Target, a response regulator transcription factor from Frankiaceae: MLRGLLAEETKTVGRLTLTPRELEVLAQVSLGLSNVETARRLTVSPETVKAYLRSIMRKLGVRNRTAAVHAARQMGMLP

Starting binder: MSIEERVLDLVDLLEDVVKDLGGNKDKAANIIVAMEEDELSKKYSPSEIEEIKEERKKKYKKSRKELVEYLKEVFSQ

Predicted structure:
Amino acid sequence: MLRGLLAEETKTVGRLTLTPRELEVLAQVSLGLSNVETARRLTVSPETVKAYLRSIMRKLGVRNRTAAVHAARQMGMLP
Amino acid sequence: MSIEERVLDLVDLLEDVVKDLGGNKDKAANIIVAMEEDELSKKYSPSEIEEIKEERKKKYKKSRKELVEYLKEVFSQ
Repeated sequence: MLRGLLAEETKTVGRLTLTPRELEVLAQVSLGLSNVETARRLTVSPETVKAYLRSIMRKLGVRNRTAAVHAARQMGMLP
Repeated sequence: MSIEERVLDLVDLLEDVVKDLGGNKDKAANIIVAMEEDELSKKYSPSEIEEIKEERKKKYKKSRKELVEYLKEVFSQ
């Protein structure tokens, strides 16, 4: 019986890994929610949502939230 | 990602948030601390989190050099 070795697949490109909270923010944004609506759902301020989106945009190398959603979908991070 | 890269990414984010807020370092520090609180709540009690938040708010208003040195210590555990 062979002992399986975990074939890791992750290829983290350094700073390109979104945190679980960043993924939650981006998921709400991808559904069309505003920063205020997203803030309410995640129990943070709208300014904090904006800071999350800036962090996401830096990590994905994009300049606006629409591009962030598109990039995340292309990379399989969102449905 | 190395500890230094993580530290510089956070410091650069803080500086971007300060710029977005017209130079308001107090508000920017509060925002970054709020982002950290979500992660800290997974490991720490509420009273421990309050102590960490107060320390971070102070450090986020220090010079870049002081902040980088502080965060390198923090992220090395």

All structures and binding effects here come from computation and have not been measured in a laboratory.

## Candidate I31M

The I31M variant is a drop, predicted to bind the target far worse than the starting binder. Ile31, on the binder's second helix, rests against target Glu47. With methionine there, the complex cannot be modelled reliably. A compact, branched side chain may fit this spot better than a long, flexible one.

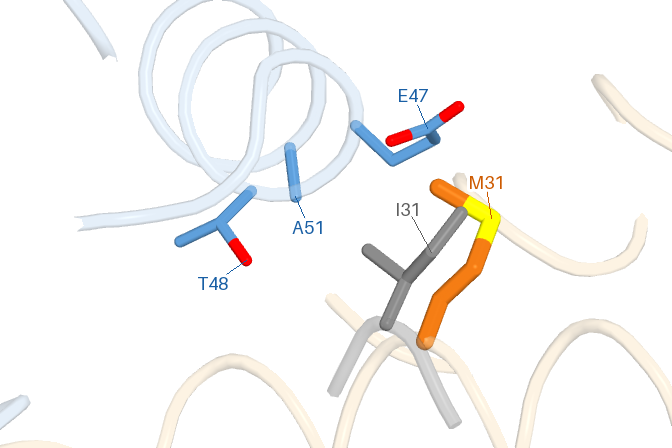
I31M near target Glu47, Thr48 and Ala51, with the old side chain gray, the new one orange and target residues blue. Only one of the repeated predictions is pictured each time, with dashes for its possible hydrogen bonds; the description keeps to bonds found in a majority of the models.

## Candidate I31H

Next is I31H, which greatly hurts predicted binding. Histidine puts a flat, polar ring where isoleucine meets target Glu47, and again no dependable binding arrangement emerges. Since nonpolar methionine also fares badly, shape probably matters here as well as hydrophobicity.

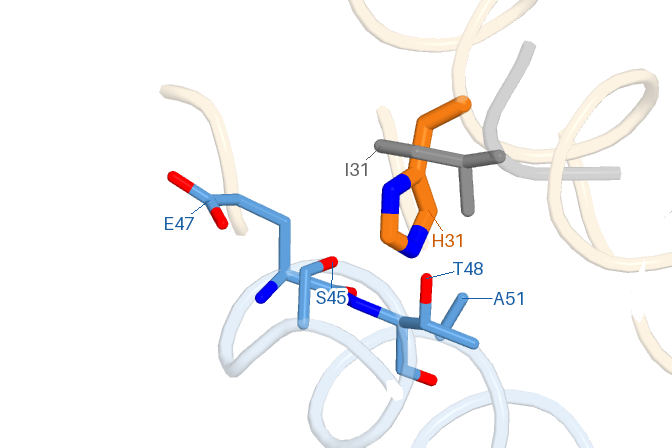
I31H laid onto the parent's pose, near target Ser45, Glu47, Thr48 and Ala51.

## Candidate M35V

With M35V in place, the binder underperforms the parent sequence in the predictions. Met35, a turn further along the second helix, lies against target Ala51 and Tyr52, and its backbone hydrogen-bonds to the tyrosine. The variant's placement is uncertain. Valine is shorter and branches beside the backbone, so it may be unable to cover the same surface.

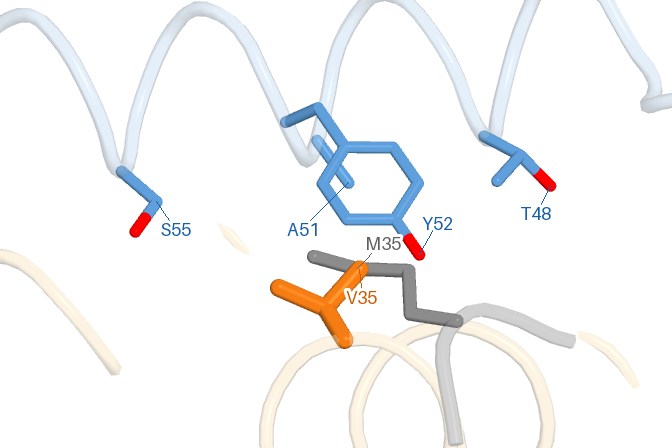
M35V beside target Thr48, Ala51, Tyr52 and Ser55.

## Candidate K27R

Binding is evaluated for K27R, which is predicted to help. Lys27, early in the second helix, leans on target Glu47 and forms a salt bridge with it. Arginine gives up the packing but keeps the bridge. Its broad guanidinium group can offer a carboxylate two hydrogen bonds, which may account for the gain. K27R joins the parent sequence.

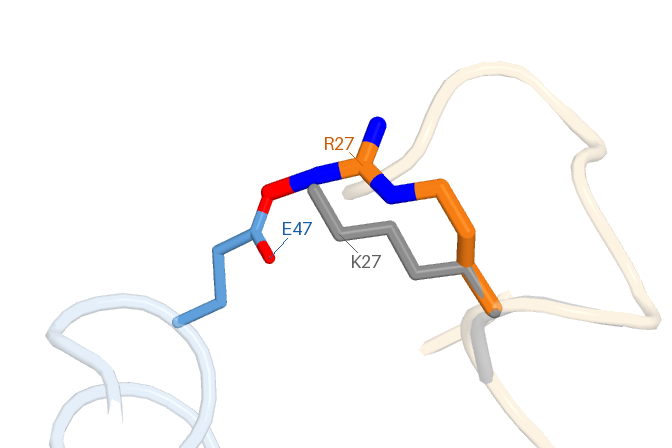
K27R and target Glu47, with the old binder laid onto the new pose.

## Candidate D38W

Against the target, the D38W variant is expected to perform far worse than the parent sequence. Asp38, on the second helix, sits against target Arg21, pairs with its charge and hydrogen-bonds to Tyr52. The tryptophan variant finds no convincing position on the target. Losing the negative charge and adding a bulky ring could both contribute.

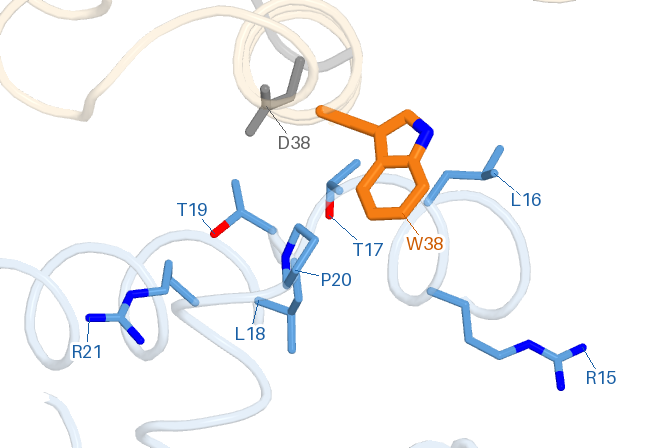
D38W beside the target stretch from Arg15 to Arg21.

## Candidate M35L

For M35L, predicted binding to the target is much lower. Leucine is hydrophobic and similar in size to methionine, yet the packing on target Ala51 and Tyr52 gives way to a complex that cannot be placed with confidence. Both leucine and valine are branched and shorter than methionine, which suggests that this site needs a slender side chain with reach.

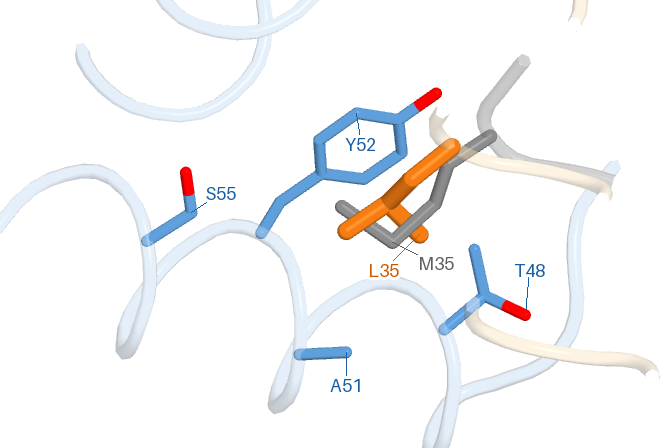
M35L beside target Thr48, Ala51, Tyr52 and Ser55.

## Candidate M1Y with E39R

The M1Y and E39R variant is a drop, with far weaker predicted binding. At the binder's N-terminus, Met1 grazes target Arg15, whereas Tyr1 grazes Thr19 and Lys59. Glu39, on the second helix, lies against target Leu5 and near the like charge of Glu9. Arg39 instead meets Thr19, and its backbone hydrogen-bonds to Tyr52.

The whole binder shifts. Its Asp9 pairs with target Lys59 and its Asp38 reaches target Val44, but its Arg6 also approaches the positive charge of Lys59. That repulsion may contribute, though the loss cannot be assigned to either replacement.

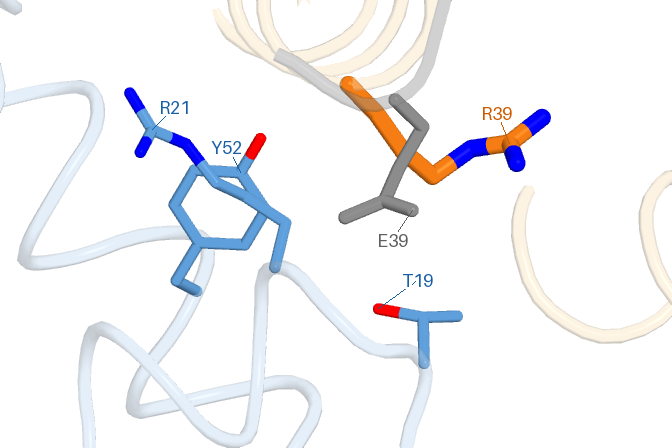
E39R near target Thr19, Arg21 and Tyr52, with the old binder laid onto the new pose.

## Candidate M1I with L21F

Consider M1I together with L21F: the pair sharply reduces computed binding. Ile1 brushes target Arg15 just as methionine does, and Phe21, on the first helix, rests on target Glu47 just as leucine does. These unchanged contacts do not explain the result.

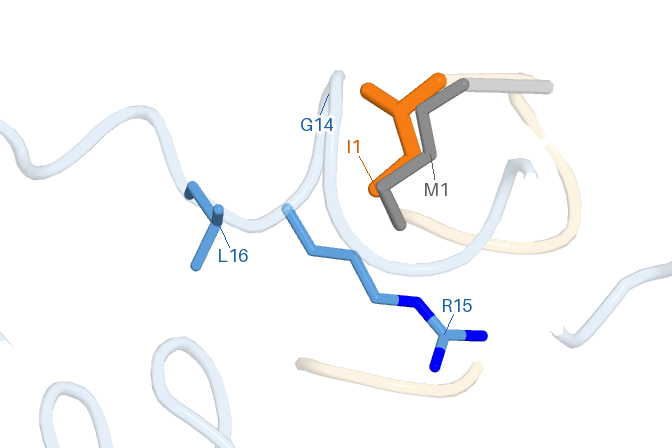
M1I near target Gly14, Arg15 and Leu16.

## Candidate K43M

With K43M in place, the binder is predicted to fall far short of the parent sequence. Lys43, on the second helix, makes only glancing contact with target Gly4 and Glu8, and methionine makes no lasting contact. The binder also moves, and its Asp20 stops packing against target Arg54. The lysine's charge may help orient the binder, but such faint contacts are thin evidence for the cause.

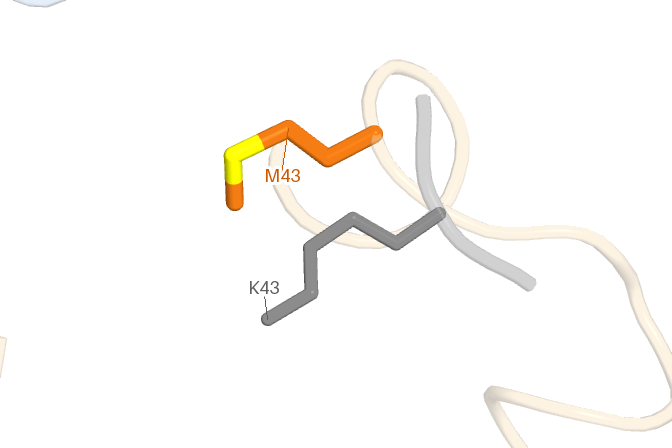
K43M, with the old binder laid onto the new pose and no target residue close enough to draw.

## Candidate D9R with L13I

D9R and L13I, evaluated together, badly hurt predicted binding. On the first helix, Asp9 forms a salt bridge with target Arg58, and Leu13 lies across target Arg54 and Ser55. The variant has no reliable modelled placement. Arginine would bring positive charge to an already positive surface, while isoleucine moves the branch point closer to the backbone. Either could be responsible.

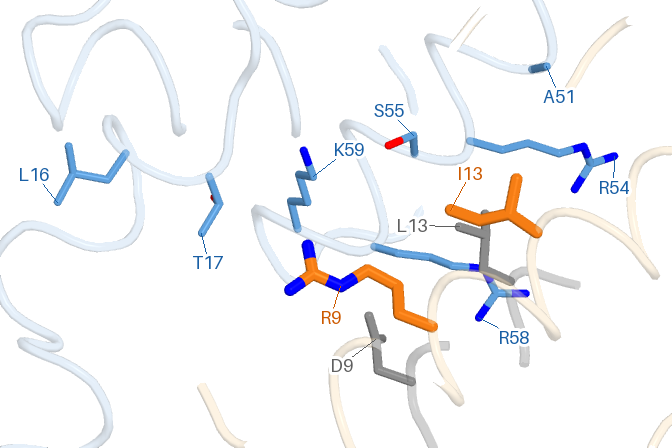
L13I and D9R facing target residues including Arg54, Ser55, Arg58 and Lys59.

## Candidate A34I

Against the target, the A34I variant is predicted to perform far better than the parent sequence. Ala34, on the second helix, has no consistent target contact, while isoleucine lightly touches target Val44, Thr48 and Tyr52. The binder shifts, and its Asp38 loses the hydrogen bond to Tyr52. The larger hydrophobic side chain may fill a gap and seat the helix better, although these light contacts only partly explain so large a gain. A34I is carried forward alongside K27R.

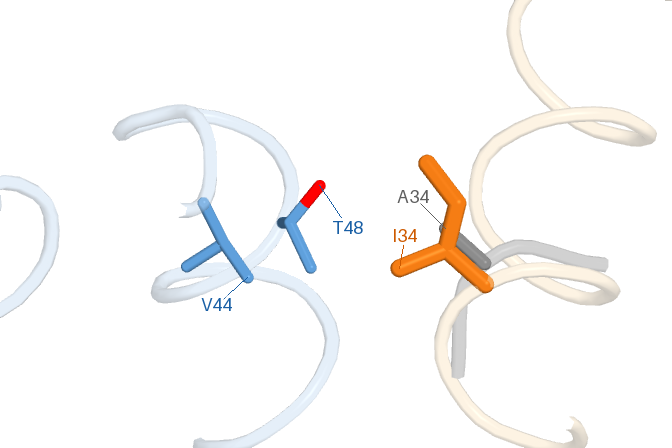
A34I next to target Val44 and Thr48.

## Candidate L13V

For L13V, modelled binding is much lower. Valine keeps leucine's contacts with target Arg54 and Ser55 and even adds Arg58, so touching more residues does not ensure a better design. Valine is smaller and less favorable in a helix, and it may fill the space less snugly. This would also fit the earlier isoleucine variant, since both side chains branch beside the backbone.

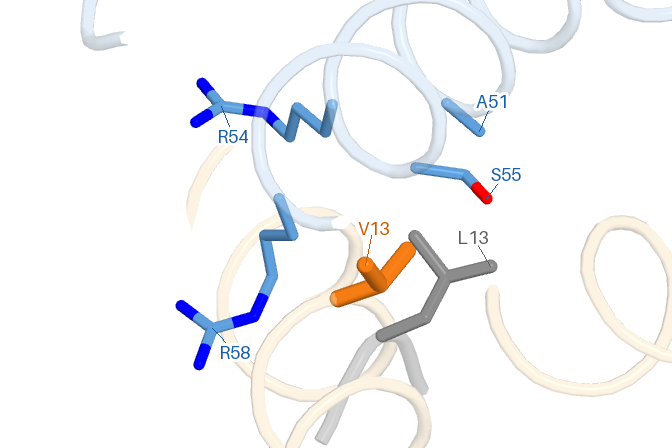
L13V facing target Ala51, Arg54, Ser55 and Arg58.

## Candidate R6A with D9H

The R6A and D9H variant is a keeper, predicted to bind the target better. Both positions lie on the first helix. Neither Arg6 nor Ala6 holds a target contact, and Asp9 by now only skims target Arg58. His9 hydrogen-bonds to target Ser55 and nestles against Ser55, Arg58 and Lys59.

A ring that can both pack and hydrogen-bond plausibly suits this patch. Removing Arg6 may also ease repulsion from the positive surface, so the credit cannot be divided. Both replacements enter the parent sequence.

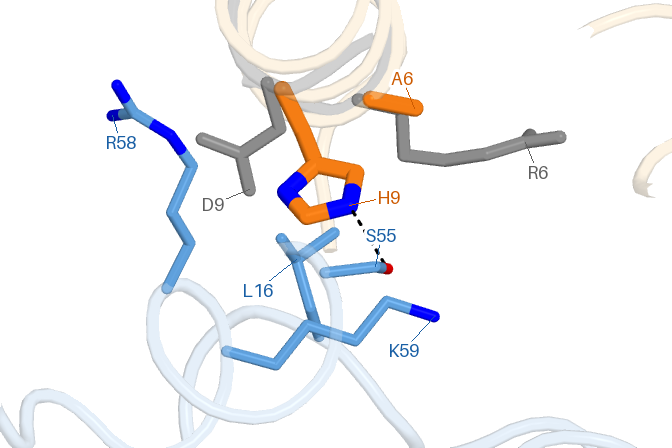
D9H and R6A near target Leu16, Ser55, Arg58 and Lys59.

## Candidate M1Q with H9Q

Turning to M1Q with H9Q, the combination greatly weakens predicted binding. Gln1 settles against target Leu16 in place of methionine's faint touch on Arg15. Gln9 packs on target Leu16 and Arg58 and hydrogen-bonds to the Arg58 backbone, but loses histidine's contacts with Ser55 and Lys59. This hints that the ring and its bond to Ser55 matter, though M1Q may share the cost.

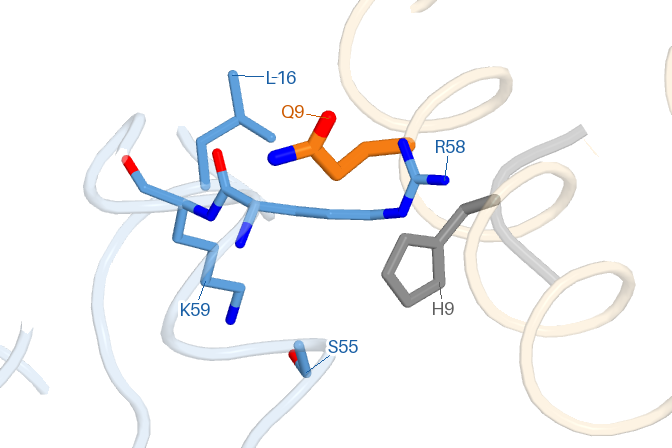
H9Q near target Leu16, Ser55, Arg58 and Lys59.

## Candidate L13N with R27I

With L13N and R27I in place, the binder falls well below the parent sequence in predicted binding. Asparagine puts a small polar group where leucine packs on target Arg54 and Ser55, and isoleucine cannot reproduce arginine's salt bridge to target Glu47. No trustworthy arrangement is found, and either replacement could be the cause.

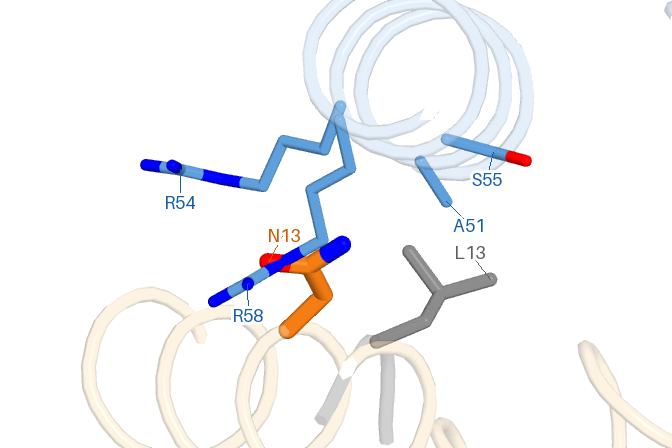
L13N laid onto the parent's pose, facing target Ala51, Arg54, Ser55 and Arg58.

## Candidate L21H

Binding is evaluated for L21H, which is predicted to hurt it severely. Leu21 rests against target Glu47, and with histidine the binder's position becomes uncertain. The earlier phenylalanine variant, which also carries M1I, fares badly too, so a rigid ring may fit here less well than leucine.

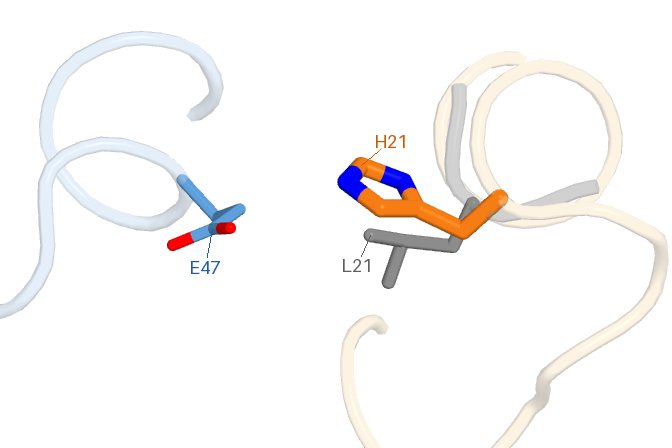
L21H laid onto the parent's pose, beside target Glu47.

## Candidate E5Y with I31N

Against the target, the variant with E5Y and I31N is expected to perform far worse than the parent sequence. Glu5, on the first helix, lies along target Arg15 and forms a salt bridge with it, while Ile31 now packs on target Glu47 and Thr48. The variant cannot be positioned reliably. Tyrosine removes the charge and asparagine the branched hydrophobic shape, and their effects cannot be separated.

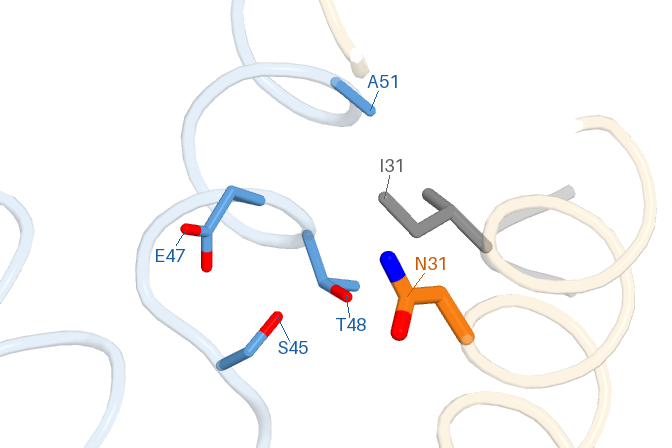
I31N laid onto the parent's pose, near target Ser45, Glu47, Thr48 and Ala51.

## What the predictions favor

The best design carries R6A, D9H, K27R and A34I. Its interface is modelled with confidence, and it is predicted to bind far better than the starting binder.

Final binder: MSIEEAVLHLVDLLEDVVKDLGGNKDRAANIIVIMEEDELSKKYSPSEIEEIKEERKKKYKKSRKELVEYLKEVFSQ

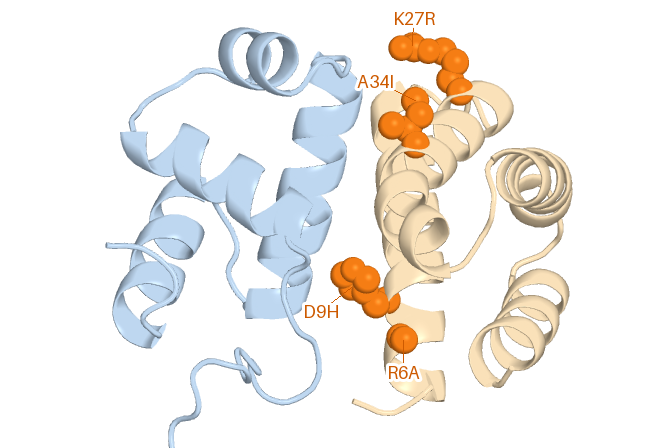
The final complex, with the target pale blue, the binder pale orange and the side chains that differ from the start as orange spheres.

The predictions favor a binder that answers the target's charges. On the first helix, Glu5 pairs with target Arg15, Asp12 and Asp16 with Arg58, and Asp20 with Lys50 and Arg54. On the second, Asp38 pairs with target Arg21, and position 27 meets Glu47, better with arginine than with lysine. Histidine at position 9, gained together with alanine at 6, adds packing and a hydrogen bond to target Ser55.

Between these charges, the target appears to want closely fitted hydrophobic side chains: Leu13 on target Arg54 and Ser55, Val17 on Ala51, Leu21 on Glu47, Ile31 on Glu47 and Thr48, and unbranched Met35 on Ala51 and Tyr52. Isoleucine at 34 is strongly favored over alanine despite its light contacts.

The predictions argue against valine at 13, histidine at 21, methionine or histidine at 31, branched side chains at 35, tryptophan at 38 and methionine at 43. With less certainty, they also discourage adding positive charge opposite target Arg58 and Lys59. At the packing positions, even a chemically similar replacement can cost much of the predicted binding.